Mutational analysis of a minibinder against DinB

A protein surface that mixes histidines, aromatic rings, basic side chains and exposed loop backbone poses a problem of matching: a binder must cover the nonpolar patches without burying polar groups that have no partner. Such a site on the damage-inducible protein DinB from Alphaproteobacteria was the target of a 76-residue minibinder. All structures and binding effects described here were computed, and experiments would be needed to confirm them.

Target sequence: MTDMTRMMTHYMAWANRVMMNSVAKLPEAEISKPRQALFGTIAHTFNHILVIEDIFRAHLEGRKHGYTARNTKASPPFAEVRERLGAMDLYYVDLAERLSVEELNETVHFEFVGGGAGAMTRQEILLHLVNHATYHRGFVSDMLFQIPFSADANDLTVFLRDAWPALKH

Starting binder sequence: QDFESLADLDEEQLQEVIFKAQQFVFQARDGDFGDPHLDPDDYDLDDPIEALAFQLAQEYIETGDLEEAVEYLKNR

The starting binder met DinB through its first helix and the following loop. Each candidate was made from the parent sequence, meaning the best design up to that point, and compared with it.

H37K+D42T outperformed the starting design in silico by a wide margin. In the binder loop, His37 had made no stable contact, whereas Lys37 hydrogen-bonded to the backbone of target Thr68 and lay against Val113 and Gly114. Binder Asp42 had only grazed target Ala69 and Lys73, while Thr42 rested on Thr72. These gains plausibly outweighed a lost backbone hydrogen bond from binder Gly34 to target Arg70, although neither mutation could be credited alone. Both were carried forward.

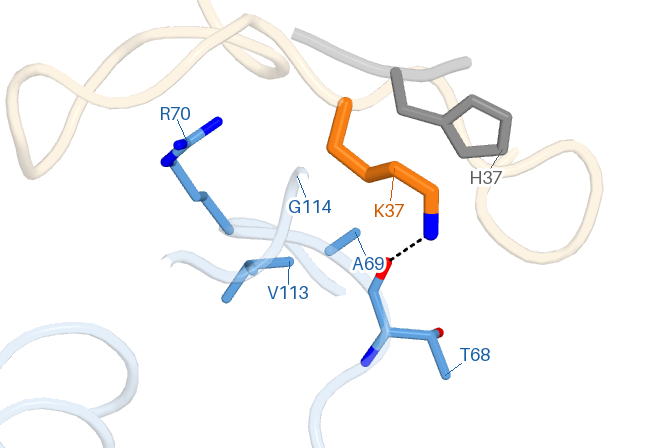
H37K is shown with the old side chain in gray, the new one in orange, and target residues including Thr68, Val113 and Gly114 in blue. Only one of the repeated predictions is pictured each time, with dashes for its possible hydrogen bonds; the text goes by what most predictions agree on, which may be fewer bonds.

R29L+D30H was expected to reduce affinity sharply. Binder Asp30, at the start of the loop, had hydrogen-bonded to target His48, His132 and His136, but His30 merely leaned on Tyr135. Helix position 29 stayed peripheral, and binder Lys37 lost its hydrogen bond. Removing a carboxylate well suited to the histidine cluster was the likeliest cause, though it was not isolated.

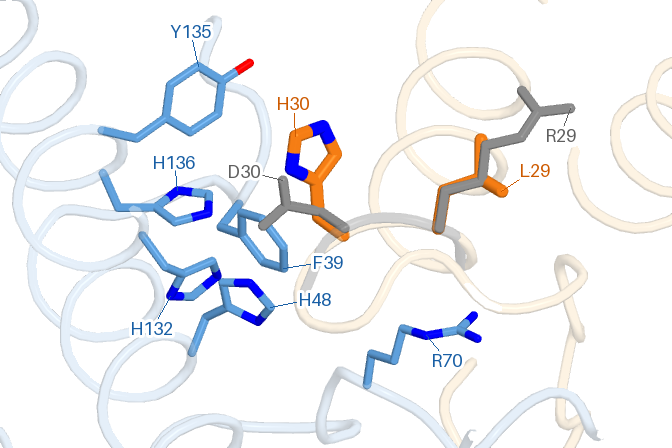
R29L+D30H is shown with target His48, Arg70, His132, Tyr135 and His136.

The candidate F26H+E59A underperformed in silico. Phe26, on the binder's first helix, had nestled among target Leu38, Phe39, Tyr135 and His136, and the smaller, more polar histidine kept only Leu38. Binder Lys37 also lost its hold on target Thr68 and Val113. Position 59, on the second helix, made no lasting contact in either form, which pointed tentatively to the lost phenyl ring.

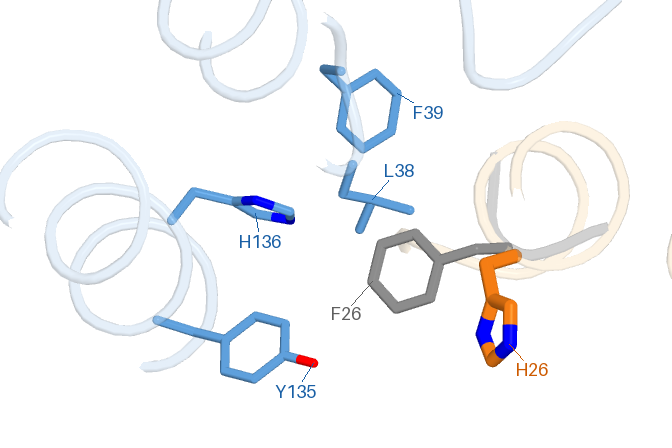
F26H appears beside target Leu38, Phe39, Tyr135 and His136.

A large reduction in affinity was expected from Q23E. Gln23 in the binder helix had hydrogen-bonded to the backbone of target Ala37 and touched Leu38. Glu23 scarcely reached Ala37, and binder Phe19 left target Gln36. Glutamate lacks the amide hydrogens that a backbone carbonyl accepts, which probably explained the loss.

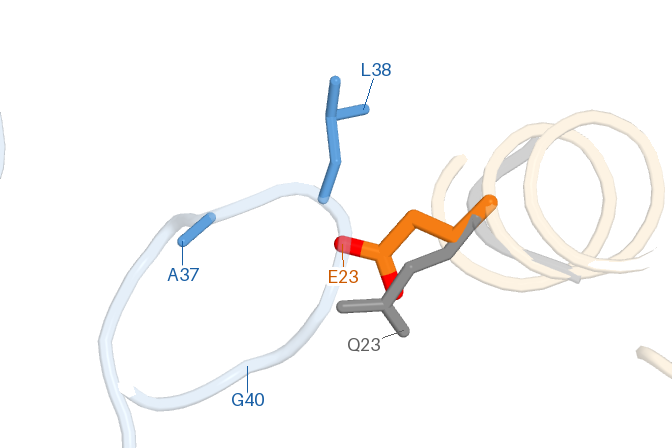
Q23E is shown near target Ala37, Leu38 and Gly40.

D39N markedly underperformed the parent sequence in silico. This binder loop residue kept its hydrogen bond to target Thr68, while binder Gln23 and Phe33 lost packing elsewhere. The contacts did not clearly explain so large an effect, although the negative charge may have mattered.

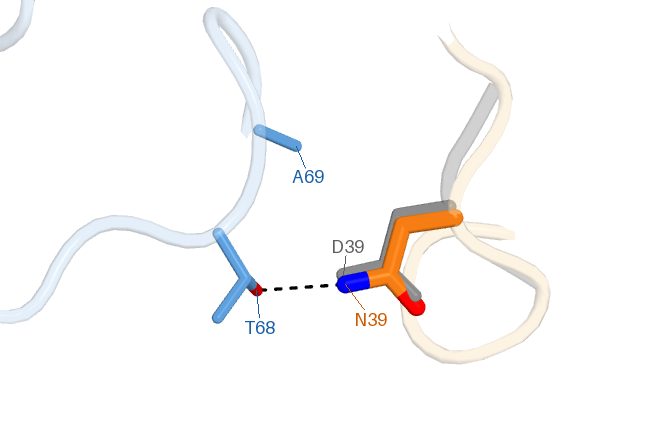
D39N is drawn with target Thr68 and Ala69.

With D30N+G31I, affinity was expected to fall steeply. No reliable binding arrangement emerged, so new contacts could not be assigned. In the parent sequence, Asp30 had engaged the histidine cluster and the Gly31 backbone had bonded to target His128. Lost charge, added bulk or both could have disrupted this turn.

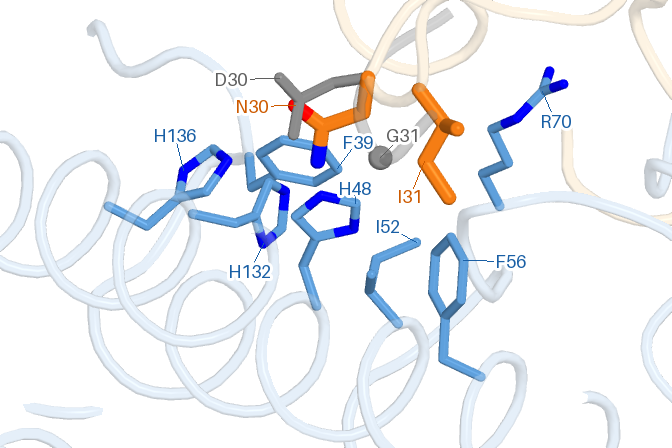
D30N+G31I is overlaid on the parent pose, with target residues including His48, His132 and His136.

F19R+D32Y underperformed severely in silico. Binder Arg19 hardly met target Gln36, against which the helix's Phe19 had rested. In the loop, Tyr32 kept contact with target Phe112 but gave up the aspartate's contact with Phe56 and its salt bridge to Arg70. Binder Phe26 also slipped from target Phe39 and His136, suggesting a broader displacement.

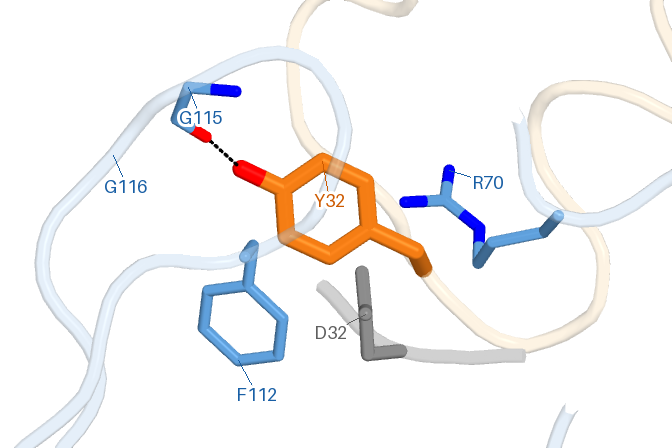
D32Y is shown near target Arg70 and Phe112, with the parent binder overlaid on the new pose.

D39E was expected to reduce affinity greatly. Binder Glu39 lay against target Thr68 and Ala69 but no longer hydrogen-bonded to Thr68. Together with D39N, this suggested that the position needed both the charge and the short reach of aspartate.

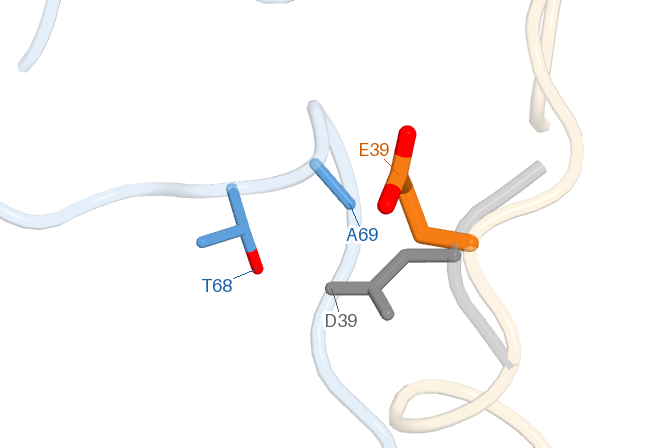
D39E appears with target Thr68 and Ala69.

R29Q left predicted affinity essentially unchanged. Arginine and glutamine alike only brushed target Arg70 from the end of the binder helix, and the loss of packing between binder Gln23 and target Leu38 had little apparent cost. The parent sequence was retained.

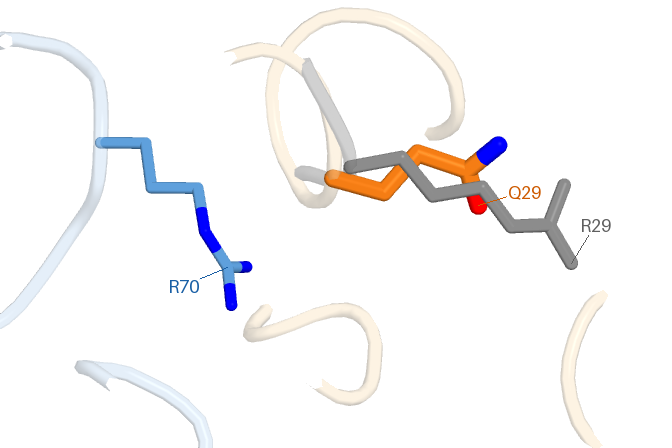
R29Q is shown beside target Arg70.

In silico, Q27N+G34A underperformed heavily, and no dependable complex was predicted. Gln27 in the binder helix had hydrogen-bonded to target Asn71 and the Leu38 backbone while lying against Phe39, a span that asparagine may have been too short to cover. Binder Gly34 had little contact, but alanine could also have restricted the loop.

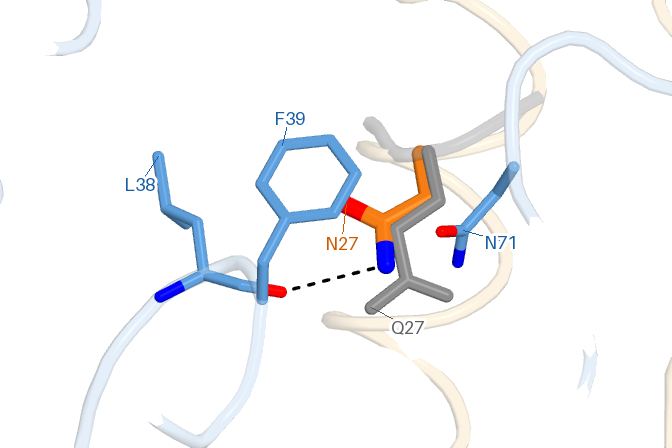
Q27N is drawn with target Leu38, Phe39 and Asn71.

For D32F+G34V, the expected reduction in affinity was large. Binder Phe32 lay against target Arg70 but could not replace the salt bridge, and Val34 found no steady partner. Despite some new contacts elsewhere, binder Phe26 and Gln27 lost part of their packing, consistent with a bulkier loop shifting the helix.

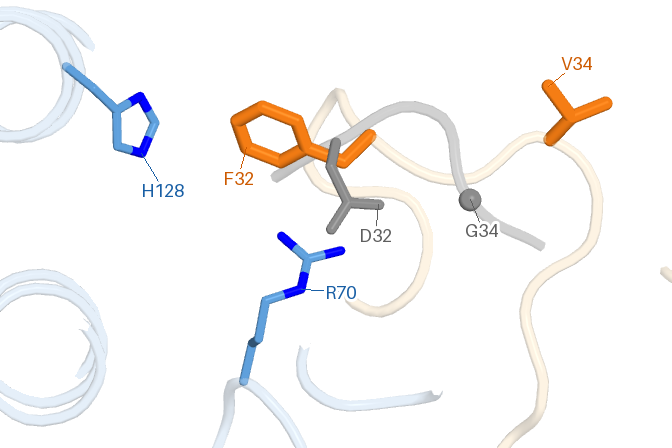
D32F+G34V is shown with target Arg70 and His128, with the parent binder overlaid on the new pose.

R29A underperformed the parent sequence in silico. Binder position 29 remained at the fringe of target Arg70, so its own contacts offered no explanation, but binder Lys37 lost its contacts with target Thr68 and Val113. Since glutamine was tolerated, a longer polar side chain may have supported the binder's local structure.

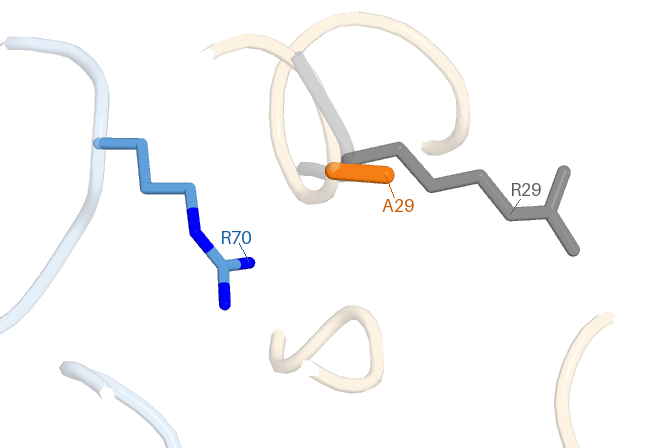
R29A appears next to target Arg70.

Q23M+D32F was expected to reduce affinity drastically, and its placement on DinB was uncertain. Methionine could not supply the hydrogen bond from binder Gln23 to target Ala37, nor phenylalanine the salt bridge from binder Asp32 to target Arg70. Either loss might have contributed.

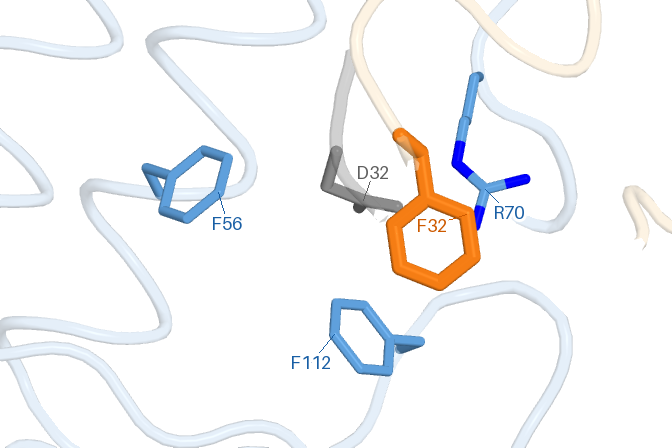
D32F is overlaid on the parent pose beside target Phe56, Arg70 and Phe112.

The candidate G31F+F33L strongly underperformed in silico. Binder Phe31 traded the glycine's backbone hydrogen bond for packing against target His128, His132 and Tyr135, while Leu33 kept target Phe112 but lost Met120. Binder Phe26 and Gln27 again shed contacts, so accommodating the new ring may have unseated the helix.

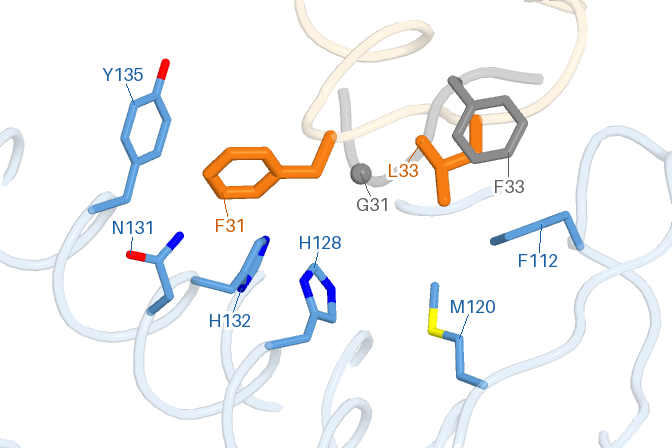
G31F+F33L is shown with target Phe112, Met120, His128, His132 and Tyr135, with the parent binder overlaid on the new pose.

F33G was expected to enhance affinity. Binder Phe33 had lain against target Phe112 and Met120, whereas glycine only skimmed Phe112. The neighboring Asp32, however, gained a hydrogen bond to the backbone of target Val113. A more flexible loop may have seated that aspartate well enough to repay the lost packing. F33G joined the parent sequence.

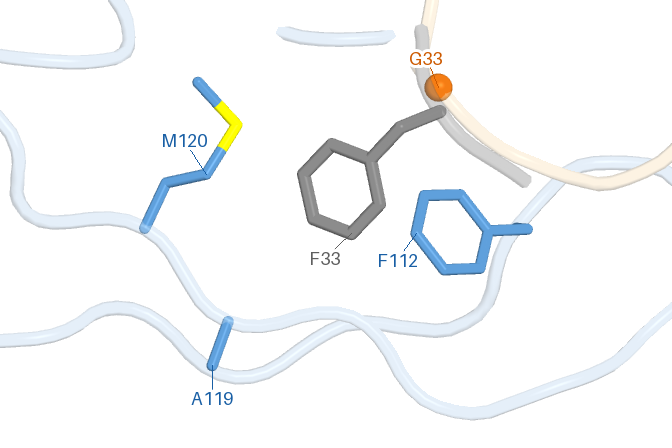
F33G is drawn with target Phe112, Ala119 and Met120.

Against this new parent sequence, F26L+D32T underperformed greatly in silico. Binder Leu26 reached only target Leu38, losing Phe39, Tyr135 and His136. Binder Thr32 touched target Ile55 and Phe56 and hydrogen-bonded to Arg70, but the salt bridge and the bond to Val113 were gone. Both the missing ring and the missing charge were plausible causes.

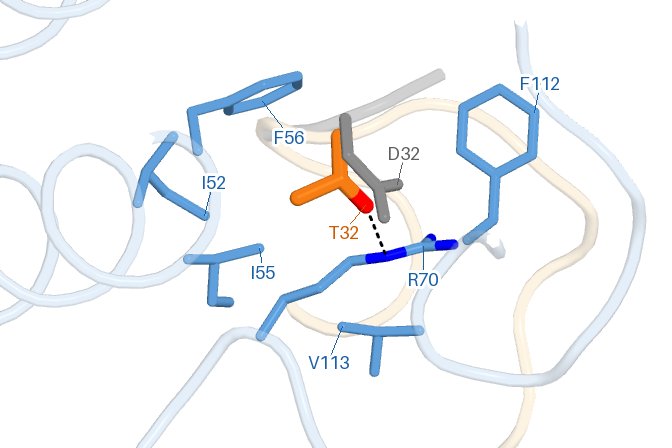
D32T appears among target residues including Ile55, Phe56, Arg70, Phe112 and Val113.

G33E+Y43F was expected to reduce affinity by a large amount. Binder Glu33 pressed against target Phe112, but Asp32 lost its bond to target Val113, in keeping with the proposed role of glycine. Loop position 43 remained marginal to target Lys73, while binder Thr42 parted from target Thr72. The effects of the mutations could not be separated.

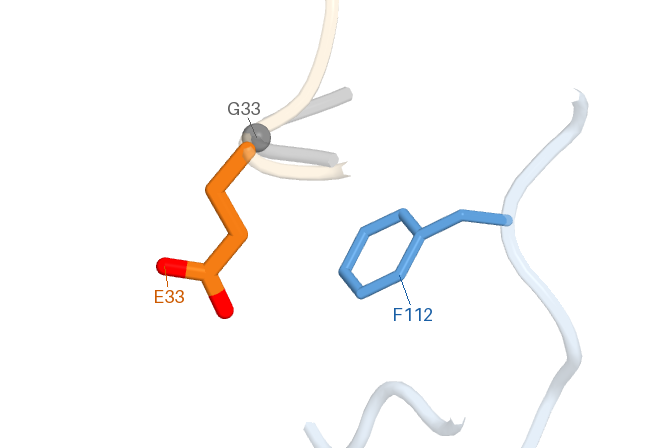
G33E is shown beside target Phe112.

The best design overall was H37K+D42T+F33G, which far outperformed the starting binder in silico and had a confidently predicted interface.

Final binder sequence: QDFESLADLDEEQLQEVIFKAQQFVFQARDGDGGDPKLDPDTYDLDDPIEALAFQLAQEYIETGDLEEAVEYLKNR

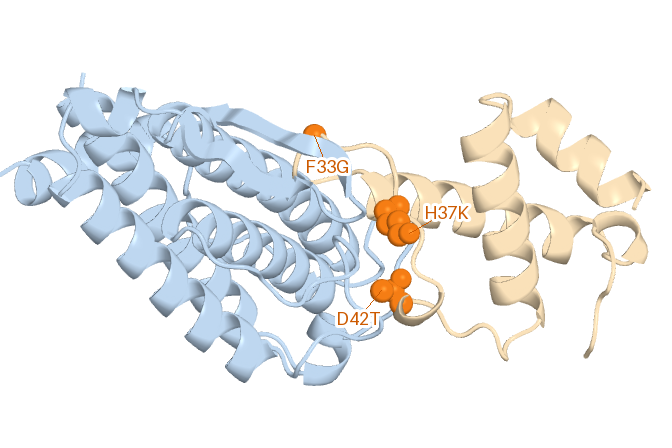
The final complex is shown with the target in pale blue, the binder in pale orange, and the side chains that differ from the start as orange spheres.

The predictions favored short acidic side chains in the binder loop: Asp30 for target His48, His132 and His136, Asp32 for Arg70 and the Val113 backbone, and Asp39 for Thr68. On the binder helix, they favored Phe26 for the patch around target Leu38 and Phe39, Phe19 against Gln36, and the long amides of Gln23 and Gln27 for exposed backbone, with a long polar residue at position 29. Glycine suited binder positions 31, 33 and 34. Binder Lys37 and Thr42 were favored as a pair, ending against target Gly114 and Thr72, respectively. The predictions disfavored neutralizing the key aspartates, lengthening Asp39, placing an acid at position 23, shrinking Phe26 or Gln27, and crowding the loop glycines, although several of these preferences rested only on paired mutations.